Client: The target is an HNH domain-containing protein from Eubacteriales: MARSIMQVGRYCYICKKEYNLYTTTNLEEHHVFGGPLRSLSEHYGLKVYLCHRHHNEPPTGVHFDATARWRLERDAKRAFDQRHGAGMLDKLIKKVQEDKADAV

The starting antibody Fv, numbered sequentially along each chain, is: VH: QVQLVQSGAEVKKPGASVKVSCKASGYTFTSDFIHWVRQAPGQGLEWVGWIDFPFGVTFYAQKFRGRVTMTRDTSISTAYMELSRLRSDDTAVYYCARWYYSSDDGDDYYWGRGTLVTVSS VL: QAVLTQPPSVSGAPGQRVTISCTGSSSNSGLGGYIHWYQQLPGTAPKLLIYGSNKRASGVPDRFSGSKSGTSASLAITGLQAEDEADYYCQSTDSSTGAPVFGGGTQLTVL

Here is the predicted structure of the unmutated complex.
Amino acid sequence: MARSIMQVGRYCYICKKEYNLYTTTNLEEHHVFGGPLRSLSEHYGLKVYLCHRHHNEPPTGVHFDATARWRLERDAKRAFDQRHGAGMLDKLIKKVQEDKADAV
Amino acid sequence: QVQLVQSGAEVKKPGASVKVSCKASGYTFTSDFIHWVRQAPGQGLEWVGWIDFPFGVTFYAQKFRGRVTMTRDTSISTAYMELSRLRSDDTAVYYCARWYYSSDDGDDYYWGRGTLVTVSS
Amino acid sequence: QAVLTQPPSVSGAPGQRVTISCTGSSSNSGLGGYIHWYQQLPGTAPKLLIYGSNKRASGVPDRFSGSKSGTSASLAITGLQAEDEADYYCQSTDSSTGAPVFGGGTQLTVL
């Protein structure tokens, strides 16, 4: 399994990013791009640790907060593109989605 | 020791095709973009394209679209570049390379030794 | 398509400092992030010197340094030595297409 490219260490990403809190307990791994893109997130390390509050608990958990999801996606794109080049995550996502929908 | 092992030199006639291989040795391709770069005699480096290893997604330089195909075989950690309709100006050393720009994982920058492809009539 | 311009050649005497420039066109999509520098000794594959515009690759002496400002980047070599005689390439990414782009290369001669 690939390591995250979004954080070093095991702590809640949202607690640190939004509140400058270093939460290390009750962590769950969250793949930033899910569903048909989950394997892309796993392979390229587009994943973070989240505490239960920010993973699965209303109203701030990513499953209940579209703004939090969009911020994670933006951060994942920035981290990916810094390593691999501008626009490369969007290009990869597009091609993976096209290939799963069948090629011509 | 980690290295990228490329197939041997090729001599081809105009109009033929060539397929160059690039195999990981000392590690296994995982979350890699494998780049192909060529260098004509006495000239600079020219990027040809890349393939991402997990999904086989490719991106080619415009100059090579329609003539280049990049593939990989995940079971043997090998990437391939095939160039068709060869011309004499395709004569070059073809390199494969792994570029991973992160200080956290050490230096994961590897270039193969290159494969000379000579196209002559 | 982005173009990275390098001087075709530079020279210096042993012990001196030289710099090699790498300039992107302001009319292009510009340099798409970091600048990387490669050294190519005669008859060999390129070797990474500098990544992320200013970080030295493993085993590279600290007399090699890189910097970037806007659309321009520079490789500096101090304490020039005979083994530094090589070709040097900058590389970045065309931000409009996502394609890697190499500079034309600079031949360094040690006098």

Consultant: Every structure and effect on binding here is a computational prediction, not a measurement.

Client: The first mutant combines heavy T58S and S103E, where neither original residue has a steady target contact. Does the pair improve binding?

Consultant: Yes, in the prediction, and both changes enter the working design. Heavy Ser58 makes a backbone hydrogen bond to target Lys95, and heavy Asp105 gains a salt bridge with target Arg83. Heavy Glu103 finds no lasting partner, but neither change can be credited alone.

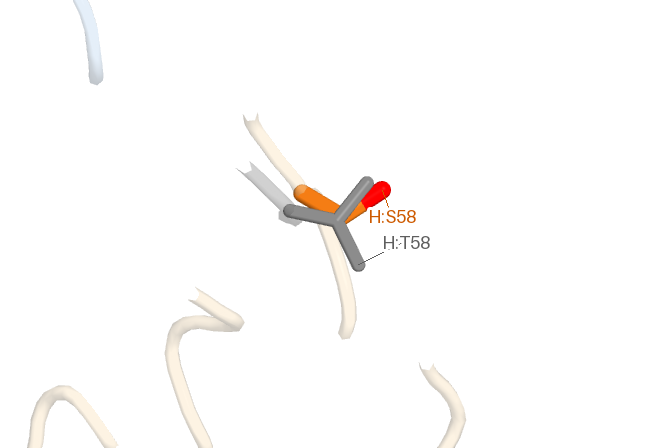
Heavy T58S is shown with the old side chain gray and the new one orange; target residues, blue in close-ups, are too distant to appear here. In every panel, a dashed line is a polar contact in that particular model; the discussion ignores those that don't recur across predictions.

Client: Heavy Trp99, in CDR-H3, only grazes target Arg83 and His84. Does the antibody bind better with W99Y?

Consultant: No, predicted binding is far worse, with no reliable placement on the target. Such faint contacts don't explain that; perhaps tryptophan supports the loop's shape.

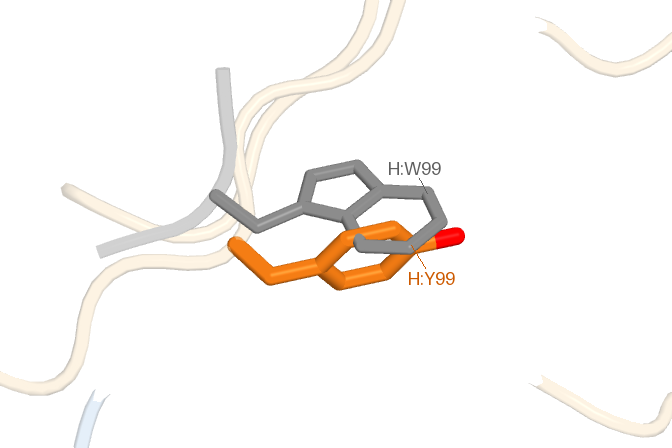
Heavy W99Y is shown with no target residue near enough to draw.

Client: Heavy Phe55, in CDR-H2, rests against target Ser39, Leu40, Tyr44 and Val96. Should F55R go into the affinity-maturation round?

Consultant: No; it seems to undermine predicted binding severely. No convincing complex emerges, probably because this largely nonpolar patch accommodates a charge poorly.

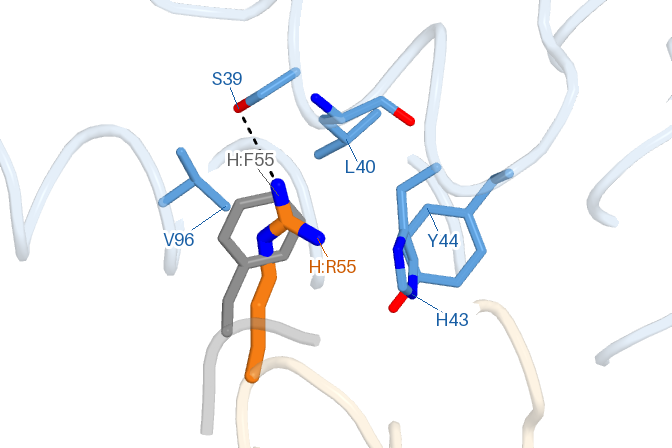
Heavy F55R is shown with target Ser39, Leu40, His43, Tyr44 and Val96.

Client: Heavy Phe33 nestles among target Tyr44, Phe80, His84, Met88 and Leu92, while light Thr93 meets target Ala86. How should heavy F33W with light T93L rank against the working design?

Consultant: Far below it, with no dependable predicted arrangement. Tryptophan may overfill the pocket, though the light change could also be responsible.

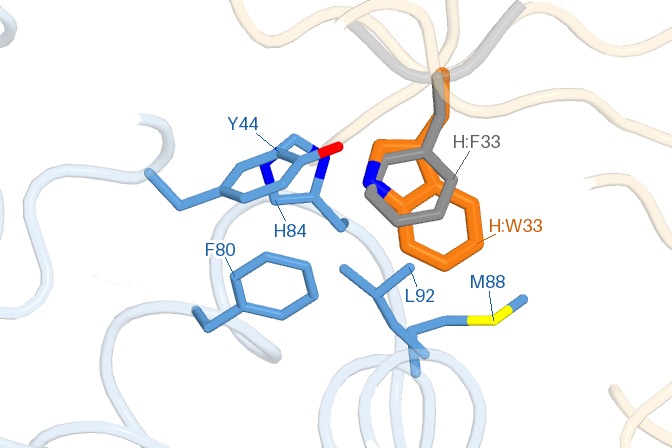
Heavy F33W is shown with target Tyr44, Phe80, His84, Met88 and Leu92.

Client: Heavy Tyr100 lies against target Arg83 and hydrogen-bonds to it. Does Y100P improve binding?

Consultant: No, it makes modelled binding much worse and the docking uncertain. Proline lacks both the aromatic ring and the hydroxyl, and may also distort CDR-H3.

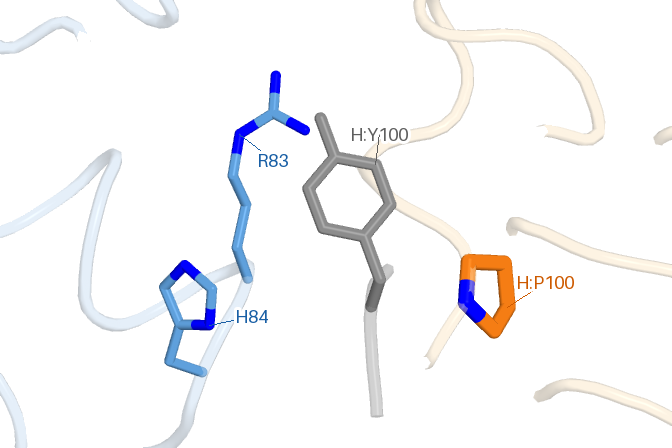
Heavy Y100P is shown with target Arg83 and His84.

Client: Heavy Ser58 has its backbone bond to target Lys95, and light Tyr34 touches target Gln82. Does the antibody bind better with heavy S58E and light Y34N?

Consultant: No, it is predicted to bind worse. Neither new residue holds a contact, heavy Trp50 leaves target Lys91, and heavy Ser102 loses its hydrogen bond to target Arg83. These losses may outweigh some new CDR-H2 packing, and either change could be the cause.

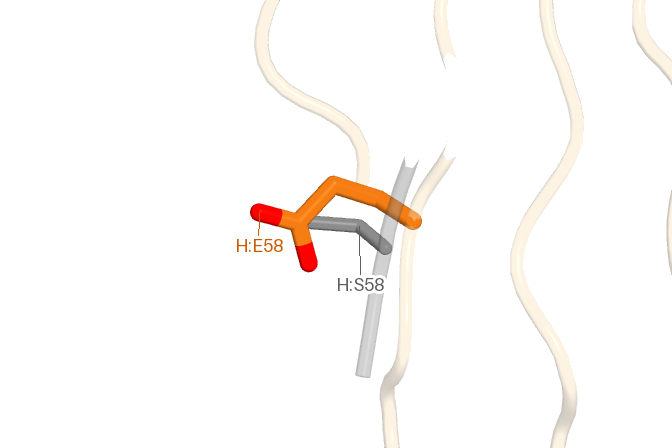
Heavy S58E is shown with no target residue in drawing range.

Client: In the working design, heavy Ser102 still hydrogen-bonds to target Arg83. Should S102W go into the maturation round?

Consultant: No; computed binding falls sharply, leaving no trustworthy pose. Tryptophan probably crowds a spot that suits a small polar residue.

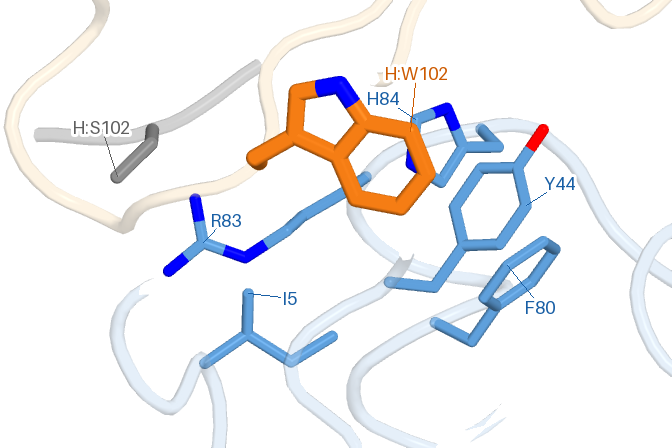
Heavy S102W is laid onto the earlier design's pose, with target Ile5, Tyr44, Phe80, Arg83 and His84.

Client: Heavy Phe55 covers the patch around target Leu40, and heavy Phe59 leans on target Lys91. Where should F55N with F59Y rank?

Consultant: Far below the working design, and the predicted complex is unreliable. Polar asparagine plausibly suits that patch as poorly as arginine does, but its effect isn't separated from F59Y.

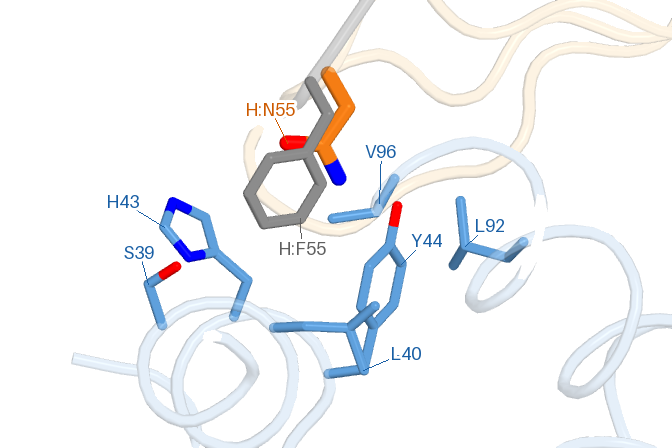
Heavy F55N is shown with target Ser39, Leu40, His43, Tyr44, Leu92 and Val96.

Client: Does heavy F55L, replacing that same ring against target Ser39, Leu40, Tyr44 and Val96, improve binding?

Consultant: Yes, predicted binding improves, and the change joins the working design. Heavy Leu55 contacts target Leu40 and His43, while heavy Trp50 and Val57 now reach target Leu92. A smaller hydrophobic residue may let its neighbours settle closer. The heavy Ser58 backbone bond disappears, so it seems dispensable.

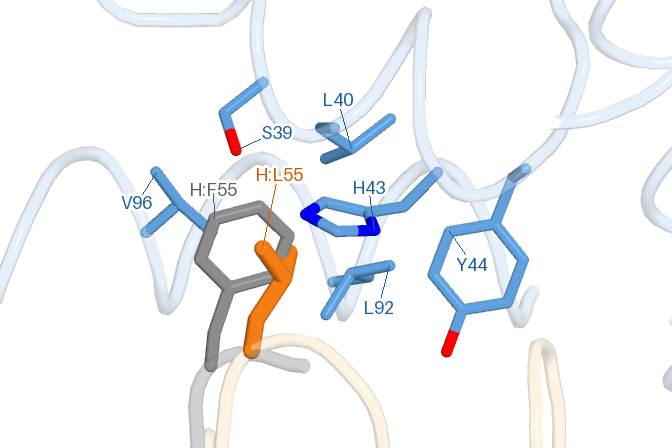
Heavy F55L is shown with target Ser39, Leu40, His43, Tyr44, Leu92 and Val96.

Client: Heavy Pro54 sits against target His43 and Tyr44. Does the antibody bind better with P54A?

Consultant: No, about the same in the prediction, so proline stays. Alanine keeps only target His43, while heavy Val57 picks up target Val96, which may compensate.

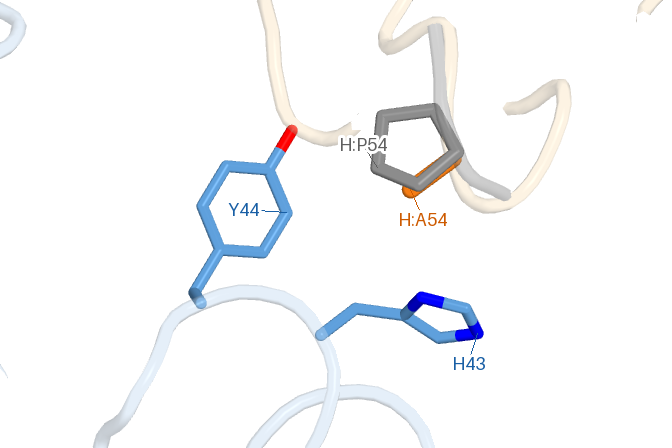
Heavy P54A is shown with target His43 and Tyr44.

Client: Heavy Asp52 contacts target Tyr44 and Leu92, hydrogen-bonding to the tyrosine. Should D52A go into the maturation round?

Consultant: Yes; it seems to boost predicted binding and is carried forward. Alanine hardly reaches either residue, but heavy Leu55 now contacts both, and heavy Val57 shifts from target Leu92 to Val96. Burying aspartate's charge probably costs more than its hydrogen bond repays.

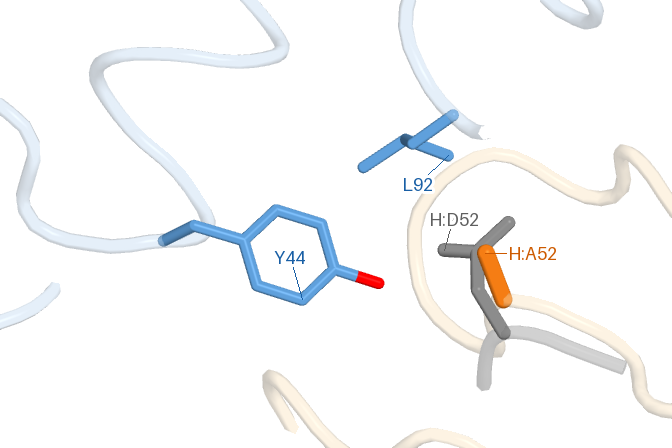
Heavy D52A is shown with target Tyr44 and Leu92.

Client: Heavy Ala52 now skims target Tyr44 and Leu92, and heavy Val57 meets target Lys95, Val96 and Asp99. How should A52S with V57D rank?

Consultant: Far below the working design, with no credible modelled fit. Both add polarity beside nonpolar surface, and the aspartate may repel target Asp99. Their separate effects are unknown.

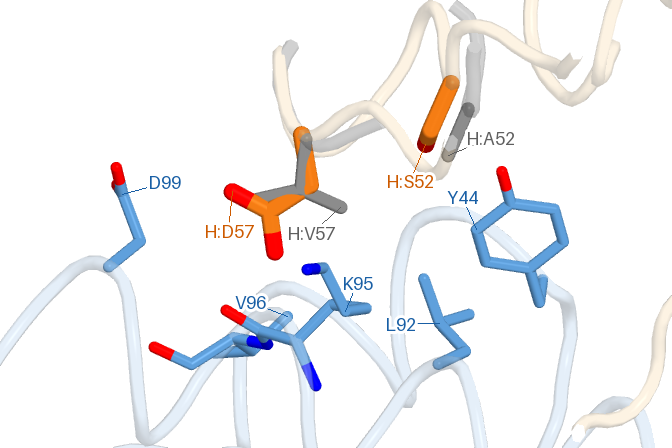
Heavy V57D and A52S are laid onto the earlier design's pose, with target Tyr44, Leu92, Lys95, Val96 and Asp99.

Client: With heavy Ala52 only brushing target Tyr44 and Leu92, does A52F improve binding?

Consultant: No, predicted binding is much worse and the placement unresolved. The ring likely needs more room than exists, so being nonpolar isn't enough here.

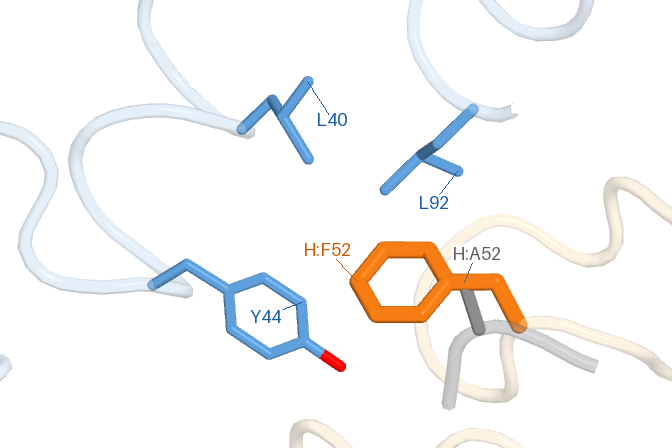
Heavy A52F is shown with target Leu40, Tyr44 and Leu92.

Client: Heavy Val57 lies along target Lys95, Val96 and Asp99, and light Asp94 just reaches target Ala86. Does the antibody bind better with heavy V57R and light D94F?

Consultant: No, far worse by prediction. Heavy Arg57 forms a salt bridge with target Asp99 but gives up Lys95 and Val96. Light Phe94 settles on target Ala86, while light Tyr34 loses target Gln82. The bridge may not repay the lost packing, although either change could do the damage.

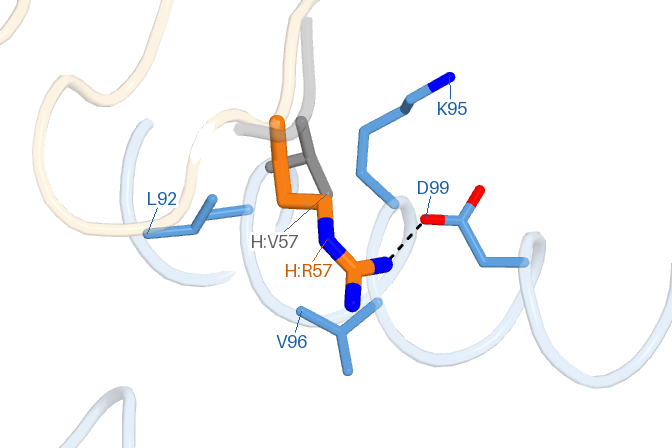
Heavy V57R is shown with target Leu92, Lys95, Val96 and Asp99.

Client: Light Gly98, in CDR-L3, faintly contacts target Ala86, Gly87, Met88 and Lys91. Should G98A go into the maturation round?

Consultant: Optional; computed binding seems unaffected, and glycine stays. Alanine rests on target Gly87 and Lys91, perhaps offset by light Tyr34 losing target Gln82.

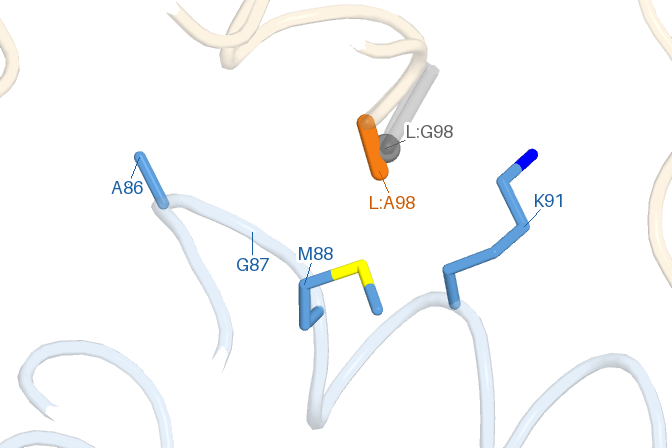
Light G98A is shown with target Ala86, Gly87, Met88 and Lys91.

Client: Heavy Ser31, in CDR-H1, touches target Tyr44. How should S31F rank?

Consultant: Level with the working design in predicted binding, so it isn't kept. Phenylalanine retains target Tyr44 and adds His84, suggesting room for bulk but little reward.

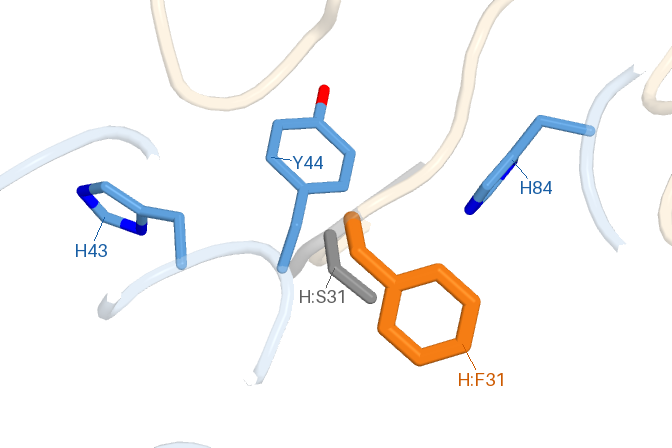
Heavy S31F is shown with target His43, Tyr44 and His84.

Client: Light Gly33 grazes target Ala86, and light Gly98 skirts target Ala86, Gly87, Met88 and Lys91. Does G33F with G98T improve binding?

Consultant: No, the pair is predicted to be roughly neutral and is left out. Light Phe33 finds no stable contact and light Thr98 stays marginal, probably because both lie at the rim.

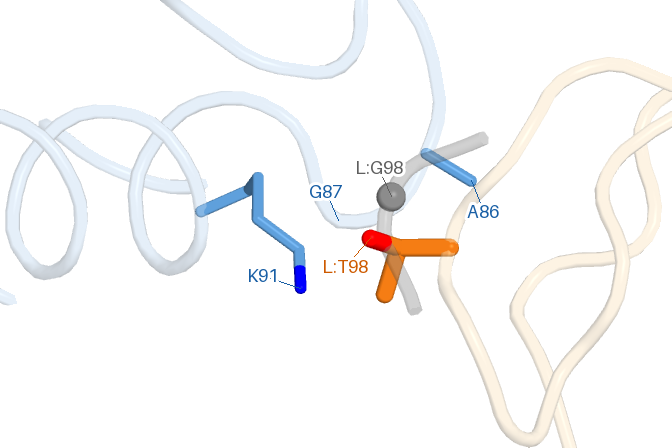
Light G98T is shown with target Ala86, Gly87 and Lys91.

Client: Which design comes out best overall?

Consultant: The one carrying heavy D52A, F55L, T58S and S103E. It is predicted to bind far better than the start, with a confidently modelled interface: VH: QVQLVQSGAEVKKPGASVKVSCKASGYTFTSDFIHWVRQAPGQGLEWVGWIAFPLGVSFYAQKFRGRVTMTRDTSISTAYMELSRLRSDDTAVYYCARWYYSEDDGDDYYWGRGTLVTVSS VL: QAVLTQPPSVSGAPGQRVTISCTGSSSNSGLGGYIHWYQQLPGTAPKLLIYGSNKRASGVPDRFSGSKSGTSASLAITGLQAEDEADYYCQSTDSSTGAPVFGGGTQLTVL

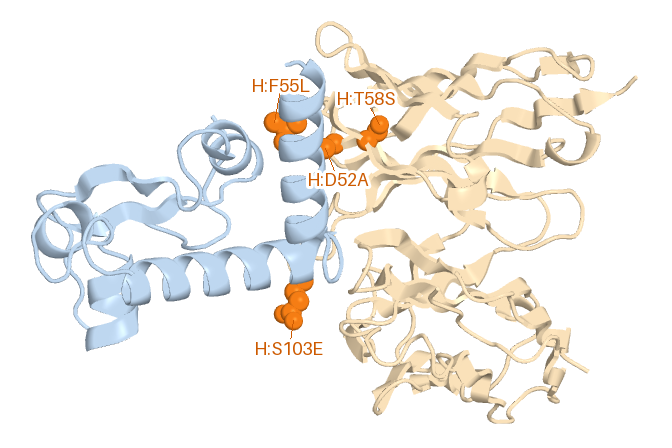
The final complex is shown with the target pale blue, the antibody pale orange and the changed side chains as orange spheres.

Client: What does this target want from a binder?

Consultant: The predictions favor well-fitted nonpolar packing around target Leu40, Tyr44, Met88, Leu92 and Val96. On the heavy chain, that means aromatic Phe33 and Trp50, a small uncharged residue at 52, leucine at 55 and probably valine at 57. They also favor keeping heavy Tyr100 and Tyr101 hydrogen-bonded to target Arg83, flanked by heavy Trp99 and a small Ser102. Heavy 31 and 54 and light 33 and 98 tolerate the changes tried, without gain.

They argue against charge at heavy 52 or 55, bulk at heavy 52 or 102, and proline at heavy 100. Charge at heavy 57 and a larger ring at heavy 33 look risky too, though that evidence comes only from paired changes.